The target was a tail assembly chaperone.

Target sequence: MSPVRAIDKLKQAFNVEERSSYSVFKGDELILKIFWSPLTIADRDTINSTLIAMNKGQDEGSLDFALQVIVTKAEDETGTKMFTSGDLPALRREIPLAVLLDIMTKMQGVGEEESPDAVKS

Starting minibinder sequence: SPEEIEEIIREVERLFQSAFYTLFFTGDRERLRRYLADISERIDTLAEKGAPPETLEEFRQIRDFFERVL

A model of the two together, with the target as the first chain:
Amino acid sequence: MSPVRAIDKLKQAFNVEERSSYSVFKGDELILKIFWSPLTIADRDTINSTLIAMNKGQDEGSLDFALQVIVTKAEDETGTKMFTSGDLPALRREIPLAVLLDIMTKMQGVGEEESPDAVKS
Amino acid sequence: SPEEIEEIIREVERLFQSAFYTLFFTGDRERLRRYLADISERIDTLAEKGAPPETLEEFRQIRDFFERVL
């Protein structure tokens, strides 16, 4: 009925309902499948506000920003958040850095984002 | 000195946070490369000053990650 508005074209093209996913493997074993929607300005504002509250009088770690992105945006297939802020100490201290960096690569989409079908896991 | 090493460590940590923010929210690859040059210089200085090996390994691993995604 109505013409498609510019905002509707943008939402359709970059719709937050279209989630990306990444499967974390150890060898051949699927450990976890992570879903996320595109990062928005609202996500940035949430992440920054949380980091400011956390970093008052505290040491900042190299990965604190990236870990907060994971905690804020990572969901299961049903859309339920996978992590809480209470998981940050374990993520920081107990999960191998290489695993965290792999997740971060996929969530920000650099490299393979242009050709997701060309990459075999 | 221990105080010098600790201050440089904090500078690297702040630079990494800025690099991750740039990666996730700006996509400005030239700015990211400048952060990584600054980080590399400071890692070299930390190695010369005898910073803890575990810290150097962590920083190098994160820098190598950024070099792969650039």

Nothing here was measured; every structure and outcome is a computed prediction.

The first candidate carried F65R in helix 3 of the binder, where the phenylalanine had rested against target L101 and T105. Its predicted binding was far weaker than that of the starting design, which remained the running best. The variant could not be placed on the target with confidence. A charged arginine was probably a poor substitute for a nonpolar ring beside a leucine.

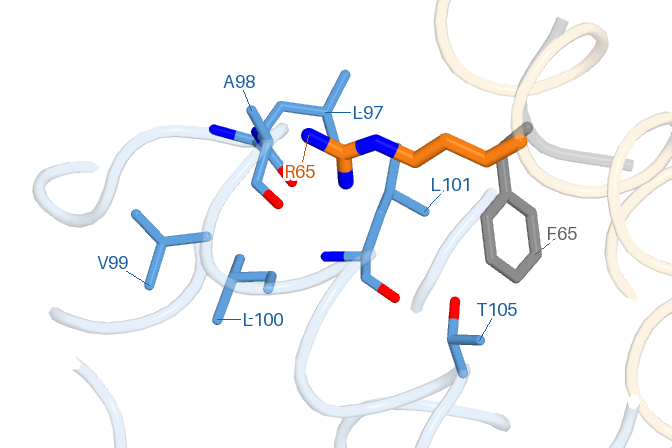
F65R is laid onto the earlier design's pose near target L101 and T105, with the old side chain gray, the new one orange and target residues blue. In every panel, a dashed line is a polar contact in that particular model; only those that persist from model to model count as bonds in the text.

Q17N shortened a side chain in binder helix 1 that had touched target E60 and hydrogen-bonded to the backbone of G61. Benchmarked against the running best, this candidate ranked higher for predicted binding, and the mutation was carried forward. N17 formed hydrogen bonds to the backbone of target G61, D64 and F65 and lay against that phenylalanine, although binder F24 lost contact with target A66. The shorter amide seemed better placed to meet the backbone where the target's loop ran into a helix.

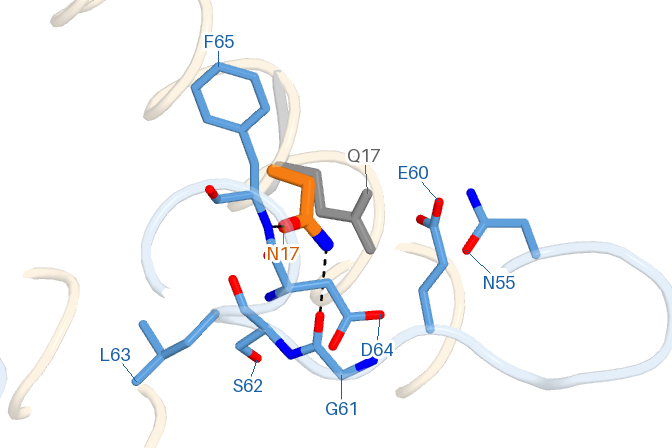
Q17N is shown with target E60, G61, D64 and F65.

Y21K put a lysine in place of a helix 1 tyrosine that had leaned on target R44 and F65. The mutation was classified as reducing predicted affinity and was dropped. K21 reached target F65 but no longer R44, and contacts of binder F25 with target I47 and binder F65 with target M104 also disappeared. Repulsion between the lysine and the target's arginine was a likely cause.

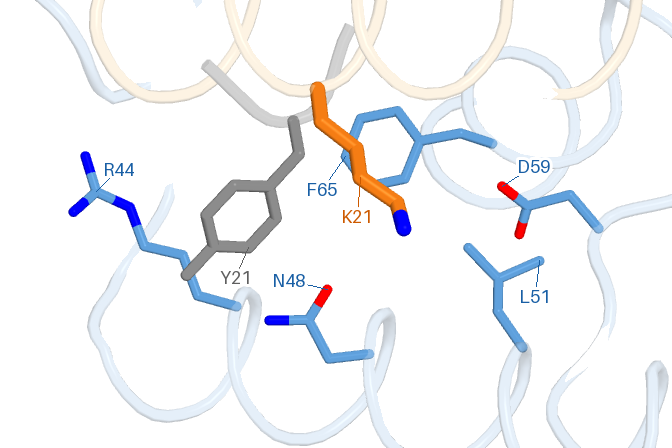
Y21K is shown with target R44, N48 and F65.

I62S changed a helix 3 isoleucine that had sat against target L63 and L97. Modeling suggested that it greatly loosened binding relative to the running best, so isoleucine stayed. No reliable bound arrangement emerged. Serine is small and polar, and presumably could not fill the hydrophobic space beside those leucines.

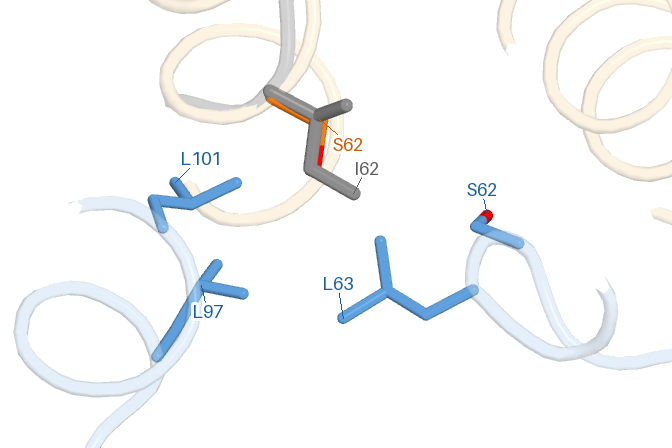
I62S is laid onto the earlier design's pose near target L63 and L97.

F20I removed a ring from helix 1 that had nestled among target L63, F65, A66 and M104. This candidate's computed binding was much weaker than that of the running best, and it was set aside. Its position on the target was uncertain, leaving no contacts to interpret. Since isoleucine is also hydrophobic, the loss pointed to shape: it is shorter than phenylalanine and branches close to the backbone.

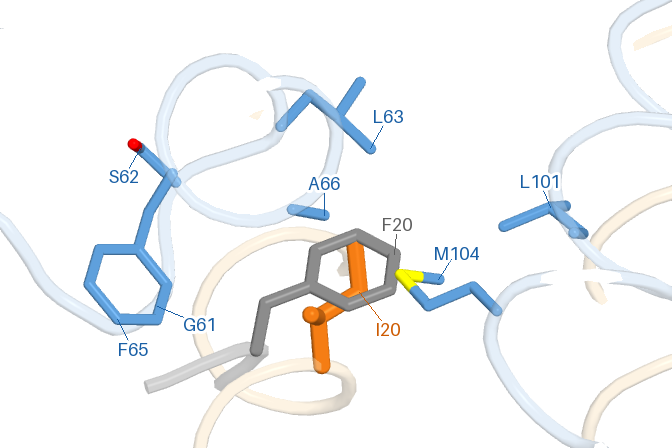
F20I is shown among target L63, F65, A66 and M104.

N17I replaced the asparagine that had bonded to the backbone of target G61, D64 and F65. Against the running best, the candidate ranked far lower for predicted binding, so N17 was retained. Isoleucine only grazed target G61, S62 and F65, though binder F24 regained target A66. An isoleucine side chain cannot form hydrogen bonds, which supported the idea that those bonds gave asparagine its value.

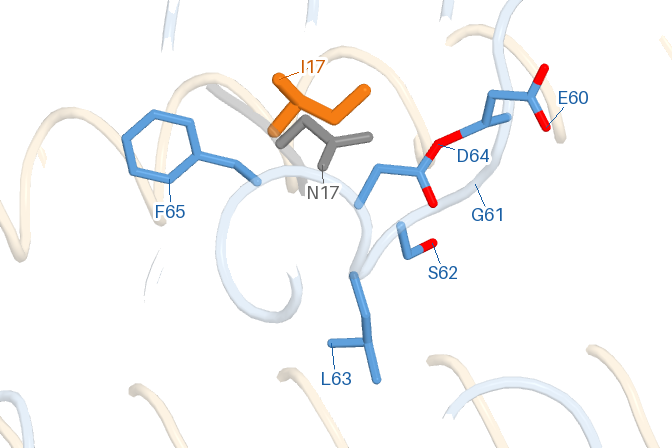
N17I is shown with target G61, S62, D64 and F65.

F25Y added a hydroxyl to a helix 1 ring that had contacted target L39, R44, I47 and F65. The prediction classed it as strongly affinity-reducing, and it was not kept. Y25 held on to only target R44 and F65. Elsewhere, binder Y21, F24 and F65 lost target R44, L39 and M104, respectively. The site may have had neither room nor a partner for a polar tip, forcing neighboring residues to shift.

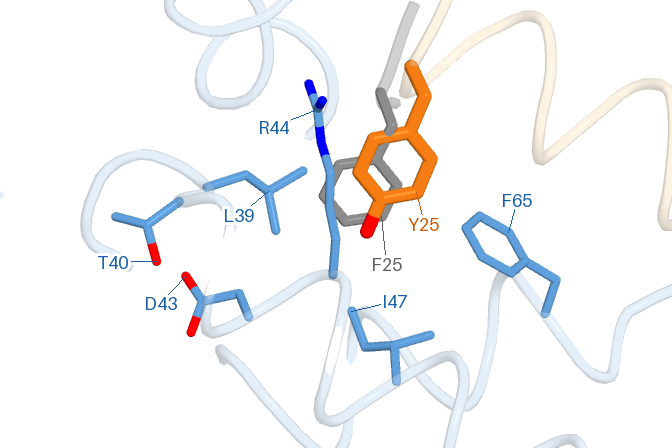
F25Y is shown with target L39, R44, I47 and F65.

L23Q exchanged a helix 1 leucine that had lain against target Q108. The modeled complex suggested looser binding than for the running best, so leucine remained. Q23 kept that contact and even added a hydrogen bond to target Q108, but binder F25 lost target I47 and binder F65 lost target M104. A new hydrogen bond has to compete with water, and this one probably did not repay the lost nonpolar contact.

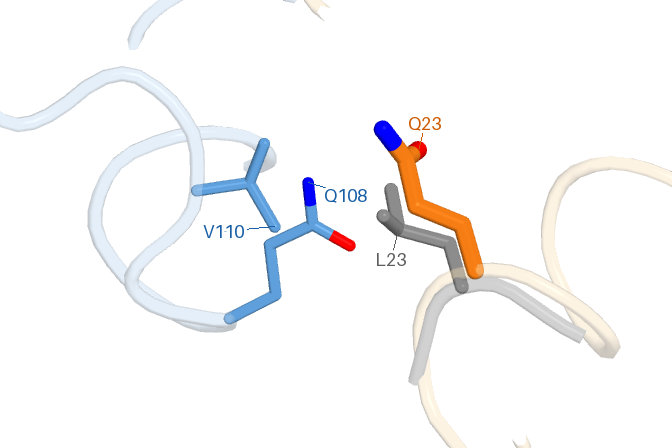
L23Q is shown with target Q108 and V110.

F20Q placed an amide where the binder's ring had met target L63, F65, A66 and M104. Binding was predicted to be weaker than that of the running best, and F20 stayed. Q20 still touched target L63 and F65 and hydrogen-bonded to the backbone of S62 and A66, but it did not reach M104. Its length and new bonds may explain why it cost less than isoleucine while still falling short of the ring.

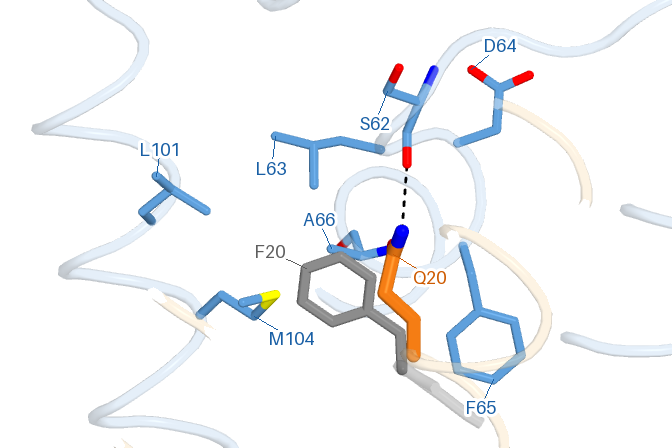
F20Q is shown with target S62, L63, F65 and A66.

F24N altered the helix 1 phenylalanine that had covered target L39, F65, V69 and Q108. Compared with the running best, it ranked far lower in computed binding and was discarded. The prediction gave no trustworthy placement for the binder. A small polar side chain most likely left this broad, largely hydrophobic patch unfilled.

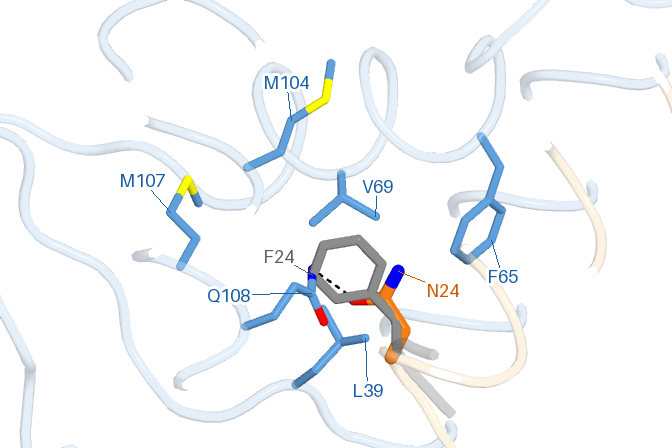
F24N is shown with target L39, F65, V69 and Q108.

E13N changed a helix 1 glutamate that had touched G61 and S62 in the target's loop. It was classified as enhancing predicted affinity, making E13N+Q17N the running best. N13 kept those contacts, added target E60, and hydrogen-bonded to the backbone of E60 and S62, while binder F65 lost target M104. As at binder position 17, a shorter polar side chain appeared to fit the loop's backbone better.

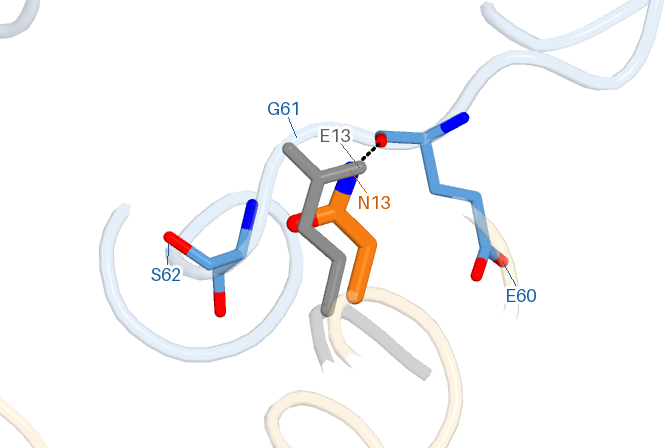
E13N is shown with target E60, G61 and S62.

Y21E put an acid in place of the binder tyrosine that had rested on target R44 and F65. The modeled complex indicated tighter binding, and the running best became E13N+Q17N+Y21E. E21 preserved those contacts while forming a salt bridge with target R44 and a hydrogen bond to N48. Binder F20 also gained contact with target F65, and binder F25 with target D43. Taken with the lysine result, this suggested that the position rewarded a charge opposite to the arginine's.

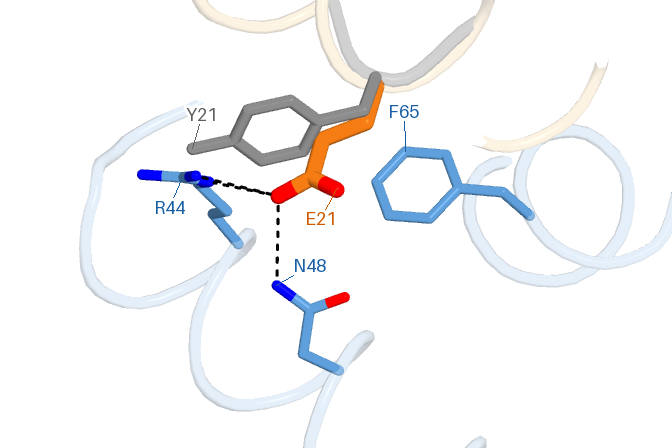
Y21E is shown with target R44, N48 and F65.

R29K swapped one basic residue for another in binder helix 2, where the arginine had made no lasting contact with the target. Predicted binding was on par with that of the running best, which kept R29. The lysine found no steady partner either, so a change that preserved charge outside the interface probably had little to act on.

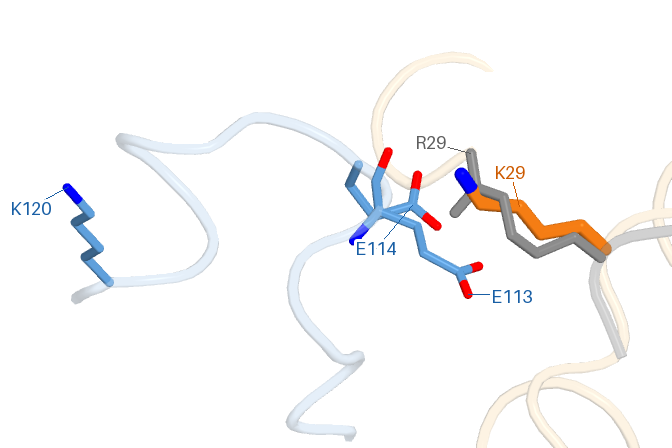
R29K is shown with target E113, E114 and K120.

F25Q replaced the binder ring that by then touched target L39, D43, R44, I47 and F65. Set against the running best, the candidate ranked far lower for expected binding and was dropped. Q25 contacted only target R44, and neighboring binder F24 lost target L39 and A66. With both tyrosine and glutamine faring poorly, the site seemed to prefer a wholly nonpolar ring.

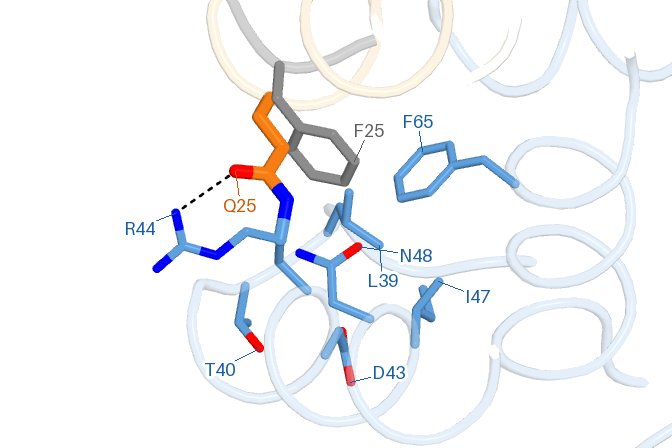
F25Q is shown with target L39, D43, R44, I47 and F65.

F20V put valine where the binder's phenylalanine had fitted against target L63, F65, A66 and M104. The mutation was classed as sharply reducing computed affinity, and the running best was unchanged. V20 kept the other contacts but lost target L63. Binder F24 also lost target A66, although binder F65 regained target M104. Like isoleucine, valine branches near the backbone and probably could not span the space the ring had filled.

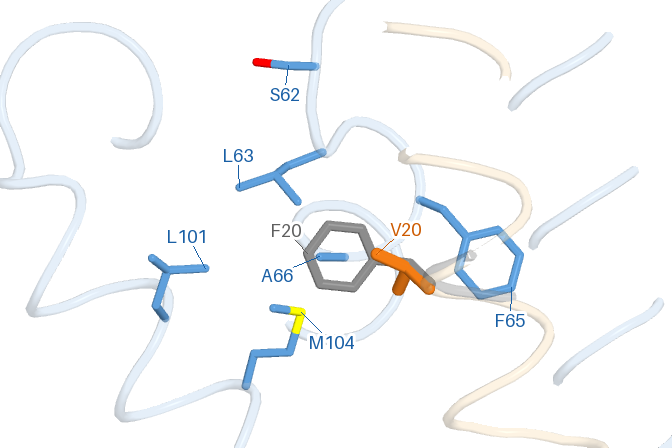
F20V is shown with target L63, F65, A66 and M104.

N13D introduced an acid in place of the binder asparagine that had touched target E60, G61 and S62 and bonded to that loop's backbone. Modeling suggested essentially unchanged binding, so the running best kept N13. D13 lost target E60 but still touched G61 and S62, hydrogen-bonding to both the backbone and side chain of the serine. Because aspartate shares the original glutamate's charge, the earlier gain here probably came from shortening the side chain rather than neutralizing it.

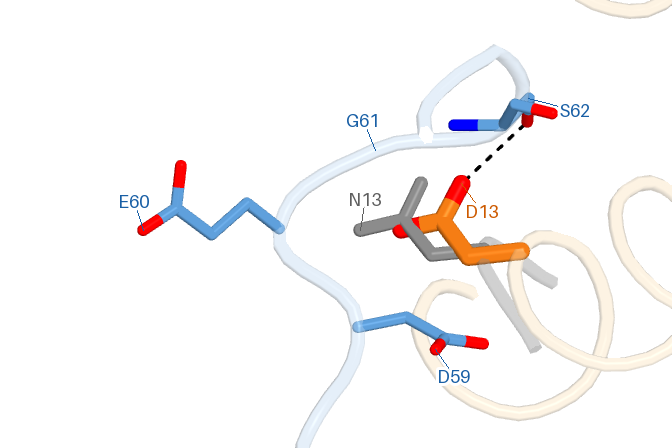
N13D is shown with target E60, G61 and S62.

The best design overall was E13N+Q17N+Y21E. It ranked far above the starting design for predicted binding, and its interface was modeled with confidence.

Final sequence: SPEEIEEIIREVNRLFNSAFETLFFTGDRERLRRYLADISERIDTLAEKGAPPETLEEFRQIRDFFERVL

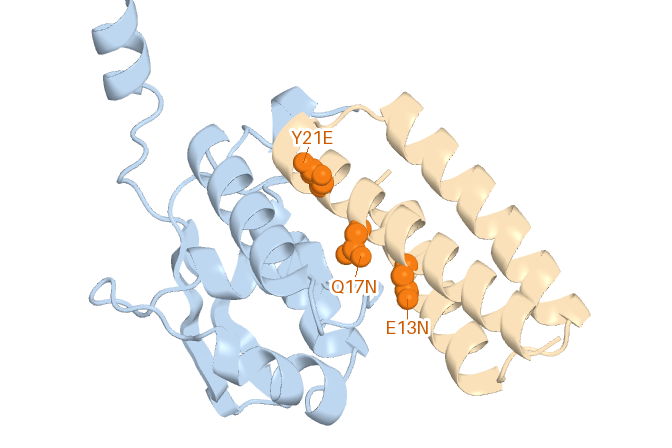
The whole final complex is shown with the target pale blue, the binder pale orange and the side chains of E13N+Q17N+Y21E as orange spheres.

Against this target, the predictions favored an aromatic core on binder helix 1, with F20, F24 and F25 gathered around target F65 and reaching L39, I47, L63, V69 and M104. They also favored hydrophobic support from binder I62 against target L63, binder F65 against target L101, and binder L23 against target Q108. The gains came from polar positions around that core: asparagine or aspartate at binder position 13 and asparagine at 17, bonding to the target backbone between E60 and F65, and glutamate at 21, pairing with target R44 and N48.

The predictions disfavored short branched side chains at binder position 20, a hydroxyl on the ring at 25, a nonpolar residue at 17 and a positive charge at 21. They also went against every polar or charged replacement tried at binder positions 20, 23, 24, 25, 62 and 65, even those that added hydrogen bonds.